The target is an archaeal protein containing a peptidase A2 domain, and the sequence used here may cover only that domain.

Target sequence: MRALKNIKIKFMDKVAHCTALFDTGSSHTVIQRTFFEKNFGPKWTKLPKTIKLYLVNGEFAEADKYAQITIIIDDIELLPPETALIVDKFVEKIEIEGRKVKLPELIIGSGTMDKYGIVLDPREGIKLTGATLLL

The binder is a nanobody of 119 residues, numbered sequentially along the chain rather than by an antibody scheme.

Starting sequence: QVQLAETGGGLVQPGGARTLSCAASESLSSLESIGWYRQAPGKPRELVAEILKSGKKNYGDSLKGRFTISRDNAANTVNLQMNNLAPEDTALYYCNAILEVKNVLFEYWGQGTQVTVSS

Structure prediction before any mutation:
Amino acid sequence: MRALKNIKIKFMDKVAHCTALFDTGSSHTVIQRTFFEKNFGPKWTKLPKTIKLYLVNGEFAEADKYAQITIIIDDIELLPPETALIVDKFVEKIEIEGRKVKLPELIIGSGTMDKYGIVLDPREGIKLTGATLLL
Amino acid sequence: QVQLAETGGGLVQPGGARTLSCAASESLSSLESIGWYRQAPGKPRELVAEILKSGKKNYGDSLKGRFTISRDNAANTVNLQMNNLAPEDTALYYCNAILEVKNVLFEYWGQGTQVTVSS
Repeated sequence: MRALKNIKIKFMDKVAHCTALFDTGSSHTVIQRTFFEKNFGPKWTKLPKTIKLYLVNGEFAEADKYAQITIIIDDIELLPPETALIVDKFVEKIEIEGRKVKLPELIIGSGTMDKYGIVLDPREGIKLTGATLLL
Repeated sequence: QVQLAETGGGLVQPGGARTLSCAASESLSSLESIGWYRQAPGKPRELVAEILKSGKKNYGDSLKGRFTISRDNAANTVNLQMNNLAPEDTALYYCNAILEVKNVLFEYWGQGTQVTVSS
């Protein structure tokens, strides 16, 4: 199941708006490099080894960088921070009435959803369930 | 939740035609979009055609002119007419729909129907 929502993320006390794809078929949380660097600068951490990631659409990407980000859904900060792998490109596209299609800047994977109790509910939207630390 | 069921796949001769049909469990008028994607072995999945809620139609870059998407509101189906089929059109064809719920765009996929163009 995949769901698209406009959310916020925080890194080093800077907040950015992004379009996030919540994807239960993705094992990793990934963020597009150009979006990350535009909002936060090149303040990522280099991985010791390149990781190959397979996207749900049958494409793959490589990641050799990561950052720890705070995910913010409907003004609720999800703690502790989550690790996002930084990738150069992924091609996901949704066009809706009266809006230009944007590629999602962030893919939130199943591991992240389980960590925070994020549930994709076809009747209620995105729900936060379980032991989310709210401050 | 949206359930999508594809029909109309099978073996086709080169130059032939075929119509795929997708039945949706939700009214087509409630969907933000409904359409078709395809995936050939070893290739990424690609847009074939879609209809937006406005009625606007979008086609994949290389597919305009050969493929036509339409909807049948009485049958609650969306149809893909494929003409002049070639071996490169051999793929698993998926129905896709987008439903908005409380400012969230949910994506749904059918199980796919195989179209094979013989050589």

The site on the target brings together the N-terminal segment from Met1 to Lys5, a loop running from Ile94 to Val101, and the stretch from Leu120 to Ile126. The nanobody initially engages it mostly through CDR3, whose Leu105 and Glu107 form backbone hydrogen bonds with the target's Leu4 and Arg2, much as neighboring strands do in a sheet. All structures and effects described here are computed, not measured, and real binding may differ. Each mutant is built on the running best, at first the starting design, and compared with it.

The first mutant places aspartate at Asn58 and lysine at Glu107, and its predicted binding is far worse than that of the running best. The binder's Asn58, in CDR2, has no lasting contact with the target. Glu107, besides its backbone bond, lies against the target's Arg2 and forms a salt bridge with it. The mutant cannot be placed on the target with confidence. Repulsion between lysine and arginine is a plausible cause, but this comparison cannot separate the two substitutions, and neither is kept.

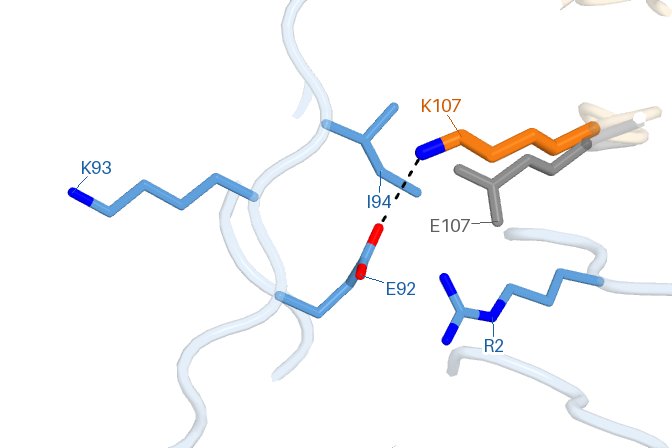
Lysine in place of Glu107 near the target's Arg2, Glu92, Lys93 and Ile94, with the old side chain in gray, the new one in orange and target residues in blue. Each close-up shows one of several predicted models, with close polar atoms joined by dashes; the discussion ignores those that don't recur across predictions.

Carrying arginine in place of Ser30, the modeled complex appears about as stable as the running best. Neither side chain at this CDR1 position keeps a contact with the target, so the added charge seems to have nothing to act on. The starting design remains the running best.

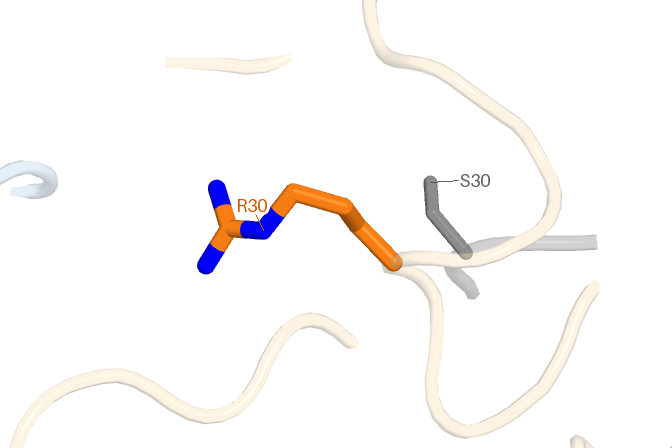
Arginine in place of Ser30, with no target residue near enough to be drawn.

Consider leucine in place of Glu32, which tends to leave predicted binding alone. This CDR1 position makes no consistent contact as either glutamate or leucine, and elsewhere the binder's Gln1 slips away from the target's Pro122. A hydrophobic side chain presumably offers little unless it finds a surface to cover. Glu32 stays.

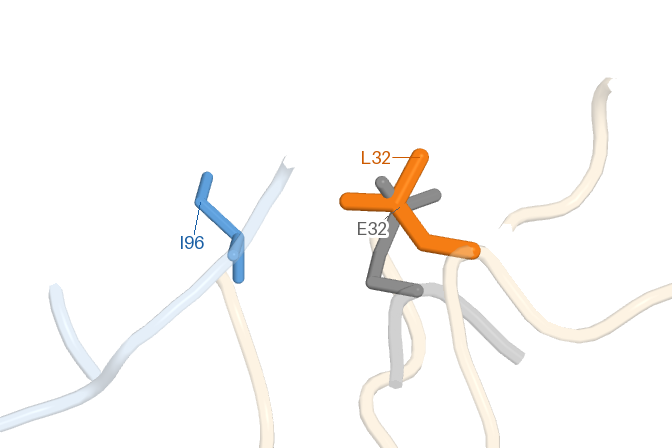
Leucine in place of Glu32, shown with the target's Ile96.

The modeled complex suggests that serine in place of Phe106 greatly loosens binding. The phenylalanine ring, in CDR3, rests among the target's Met1, Ala3, Leu120, Asp121, Pro122 and Gly125. With serine, no reliable binding arrangement emerges. A small polar side chain is probably a poor partner for this largely nonpolar patch, and the substitution is discarded.

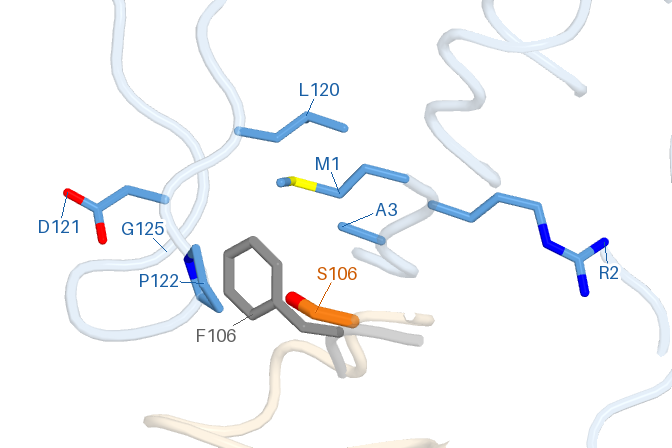
Serine in place of Phe106, among the target's Met1, Arg2, Ala3, Leu120, Asp121, Pro122 and Gly125.

With tyrosine in place of Phe106, predicted binding is worse than for the running best, though the drop is smaller than with serine. The position of the nanobody again becomes uncertain. Tyrosine preserves the ring and adds only a hydroxyl, so the patch may lack either room for that group or a hydrogen-bonding partner for it. Phenylalanine is retained.

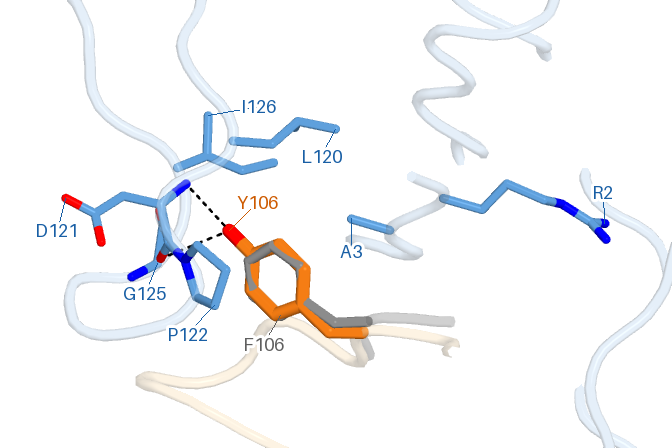
Tyrosine in place of Phe106, beside the target's Arg2, Ala3, Leu120 to Pro122, Gly125 and Ile126.

Carrying arginine in place of Ser30 together with lysine in place of Ser33, the predicted complex appears more stable than the running best. Neither serine has a regular contact, nor does Arg30. Lys33, however, reaches from CDR1 to hydrogen-bond with the backbone of the target's Glu95 and lie against Ile96. Lysine suits this double role, with a nonpolar stem for packing and an amino tip for bonding. The binder's Glu50 also gains a hydrogen bond to the backbone of the target's Glu97, while the binder's Leu105 loses touch with Ile96. Since Arg30 alone makes little difference, the gain most likely comes from adding Lys33. Both substitutions enter the running best.

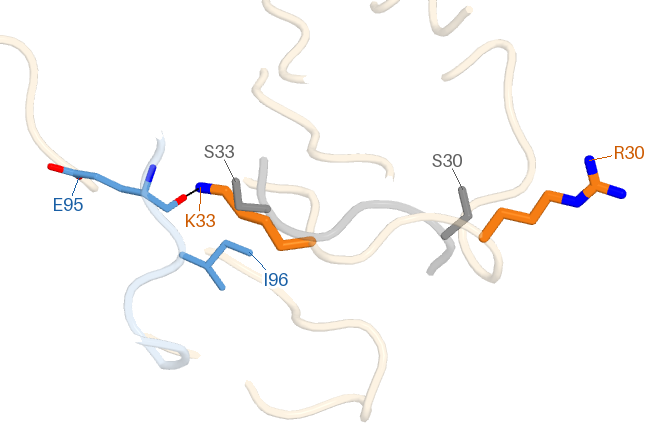
Lysine in place of Ser33 and arginine in place of Ser30, with the target's Glu95 and Ile96.

Consider alanine in place of Asn103, which tends to worsen binding in the prediction. This CDR3 asparagine only grazes the target's Leu4 and Lys5, and alanine still brushes Leu4. So small a difference in contacts does not explain the loss, although asparagine may help the loop hold its shape. Asn103 stays.

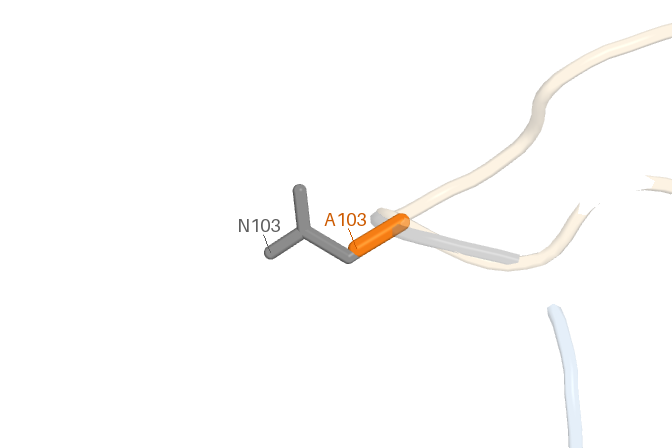
Alanine in place of Asn103, with no target residue within drawing range.

The modeled complex suggests that lysine in place of Glu107, now on its own, loosens binding severely. In the running best, the glutamate has its backbone bond and salt bridge to the target's Arg2, and packs against both Arg2 and Ile94. With lysine, the model finds no dependable placement. The charge reversal is thus harmful without any change at position 58, which supports the inference that Arg2 needs an acidic partner. The substitution is dropped.

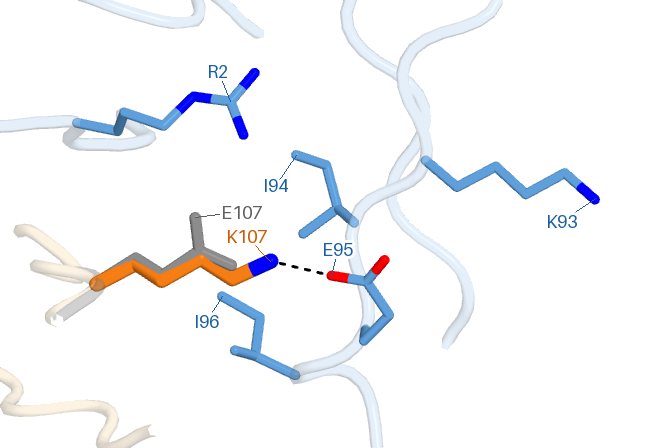
Lysine in place of Glu107, with the target's Arg2 and Lys93 to Ile96.

With leucines in place of both Asn103 and Val104, predicted binding is far worse. Asn103 touches the target only lightly, whereas Val104 sits against the target's Lys5, Gly125 and Ile126. The mutant has no well-defined bound position. The longer side chain may crowd the space at 104, or the loop may miss its asparagine, as the alanine mutant also hints. The two effects cannot be told apart, and both original residues remain.

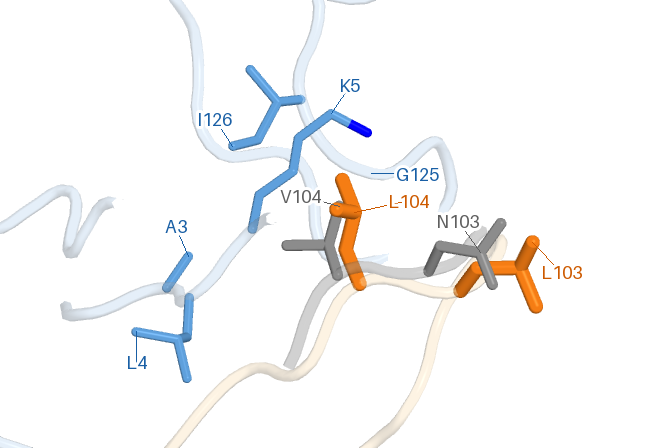
Leucines in place of Asn103 and Val104, laid onto the earlier design's pose beside the target's Ala3, Leu4, Lys5, Gly125 and Ile126.

Carrying valine in place of Phe106, the computed complex appears more stable than the running best. Valine gives up the ring's broad packing and just skims the target's Arg2, Ala3, Leu120 and Gly125. New contacts appear around it: the binder's Gln1 packs against the target's Met1 and hydrogen-bonds to the backbone of Leu120, and the binder's Glu26 forms a salt bridge with the target's Arg123. In exchange, the binder's Glu50 loses the target's Glu97, and its Ile98 loses the target's Ile94. The smaller side chain may let the nanobody settle differently. Taken with serine and tyrosine, both tested before the CDR1 substitutions, this suggests that nonpolar character matters more here than an aromatic ring. Val106 is carried forward.

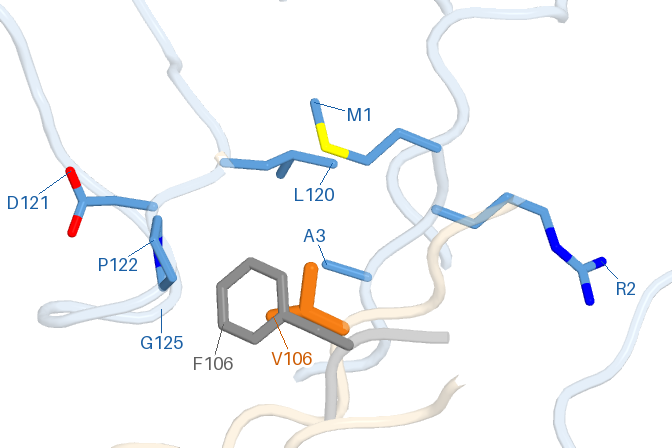
Valine in place of Phe106, among the target's Met1 to Ala3, Leu120 to Pro122 and Gly125.

Consider methionine in place of Ile34, which tends to worsen predicted binding sharply. Neither residue at this CDR1 position holds a contact with the target, so the interface offers no explanation. This part of a nanobody commonly faces the core, and the substitution might disturb the support for nearby loops. Ile34 is kept.

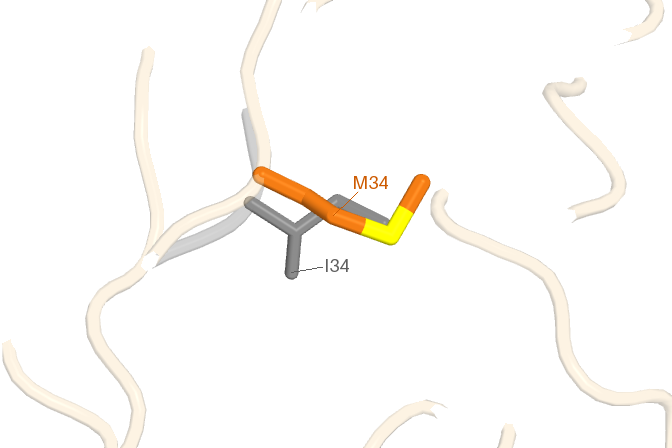
Methionine in place of Ile34, with no target residue close enough to show.

The modeled complex suggests that tryptophan in place of Glu100 loosens binding by a wide margin. This CDR3 glutamate forms a salt bridge with the target's Arg99, and with tryptophan the bound arrangement becomes uncertain. The lost charge, the bulk of the indole ring or both could be responsible. The running best is unchanged.

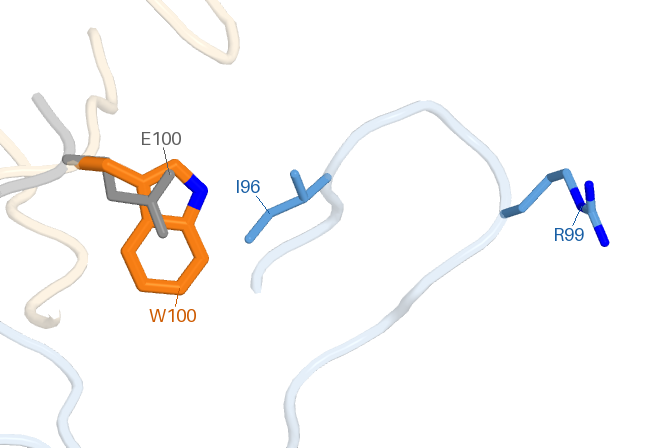
Tryptophan in place of Glu100, near the target's Ile96 and Arg99.

With isoleucine in place of Lys57, predicted binding is roughly equivalent to that of the running best. This CDR2 position has no persistent target contact before or after, which probably explains why trading a charged side chain for a hydrophobic one matters so little. The substitution is not adopted.

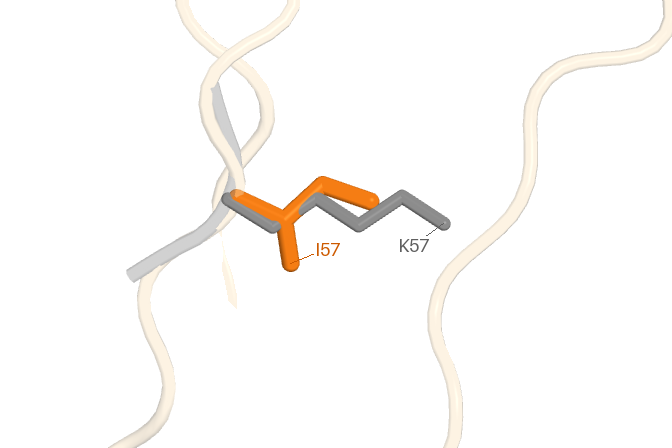
Isoleucine in place of Lys57, with no target residue near enough to appear.

Carrying methionine in place of Glu50, the predicted complex appears more stable than the running best. By this stage the CDR2 glutamate has no steady partner, whereas methionine packs against the target's Glu97. That residue now forms a salt bridge with the binder's Lys33, giving up one with Lys56 and a hydrogen bond with Asn58. Removing a negative charge beside an acidic loop plausibly eases repulsion, while the flexible methionine can lie along the nonpolar part of Glu97. Met50 joins the running best.

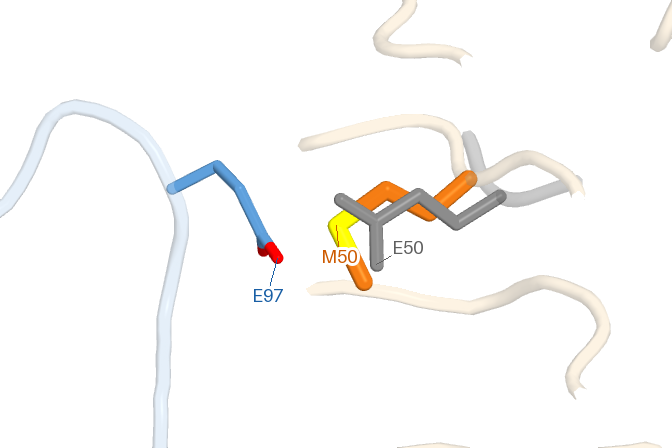
Methionine in place of Glu50, beside the target's Glu97.

Consider arginine in place of the binder's Val101, which tends to make predicted binding much worse. The valine, in CDR3, lies against the target's Arg123 and Glu124. Arginine packs against Pro122 and Arg123 instead and hydrogen-bonds to the Arg123 backbone, and the binder's Val106 gains packing with the target's Met1 and Gly125. However, the binder's Arg30 loses a hydrogen bond to the Pro122 backbone, and Glu107 no longer packs against the target's Arg2. A long, positive side chain next to Arg123 may cost more than its new contacts repay. Valine stays.

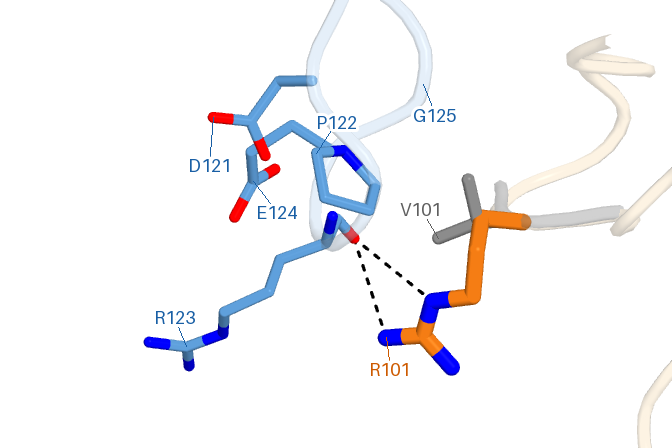
Arginine in place of the binder's Val101, along the target's Asp121 to Gly125.

The best design overall therefore carries Arg30, Lys33, Met50 and Val106. Its interface is modeled with confidence, and its predicted binding is far better than that of the starting design.

Final sequence: QVQLAETGGGLVQPGGARTLSCAASESLSRLEKIGWYRQAPGKPRELVAMILKSGKKNYGDSLKGRFTISRDNAANTVNLQMNNLAPEDTALYYCNAILEVKNVLVEYWGQGTQVTVSS

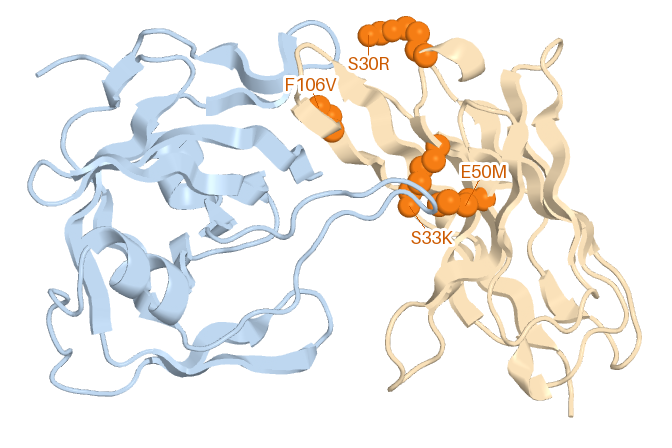
The whole final complex, with the target in pale blue, the binder in pale orange and the side chains that differ from the start as orange spheres.

For this target, the predictions favor a CDR3 that pairs its backbone with the target's Arg2 and Leu4, through binder positions 107 and 105. They favor acidic side chains at 107 and 100, facing the target's Arg2 and Arg99, and the final model adds salt bridges from the binder's Glu26 to Arg123 and from its Lys102 to Glu124. Compact nonpolar residues suit binder positions 101 and 106, with valine also retained at 104, beside the target's 120 to 126 stretch. The target's acidic loop around Glu95 and Glu97 is best met by lysine at 33 and an uncharged side chain such as methionine at 50. The predictions argue against positive charge at 101 or 107, hydroxyl-bearing residues at 106 and tryptophan at 100. They also favor leaving the binder's Ile34 and Asn103 in place, even though these make little or no contact with the target.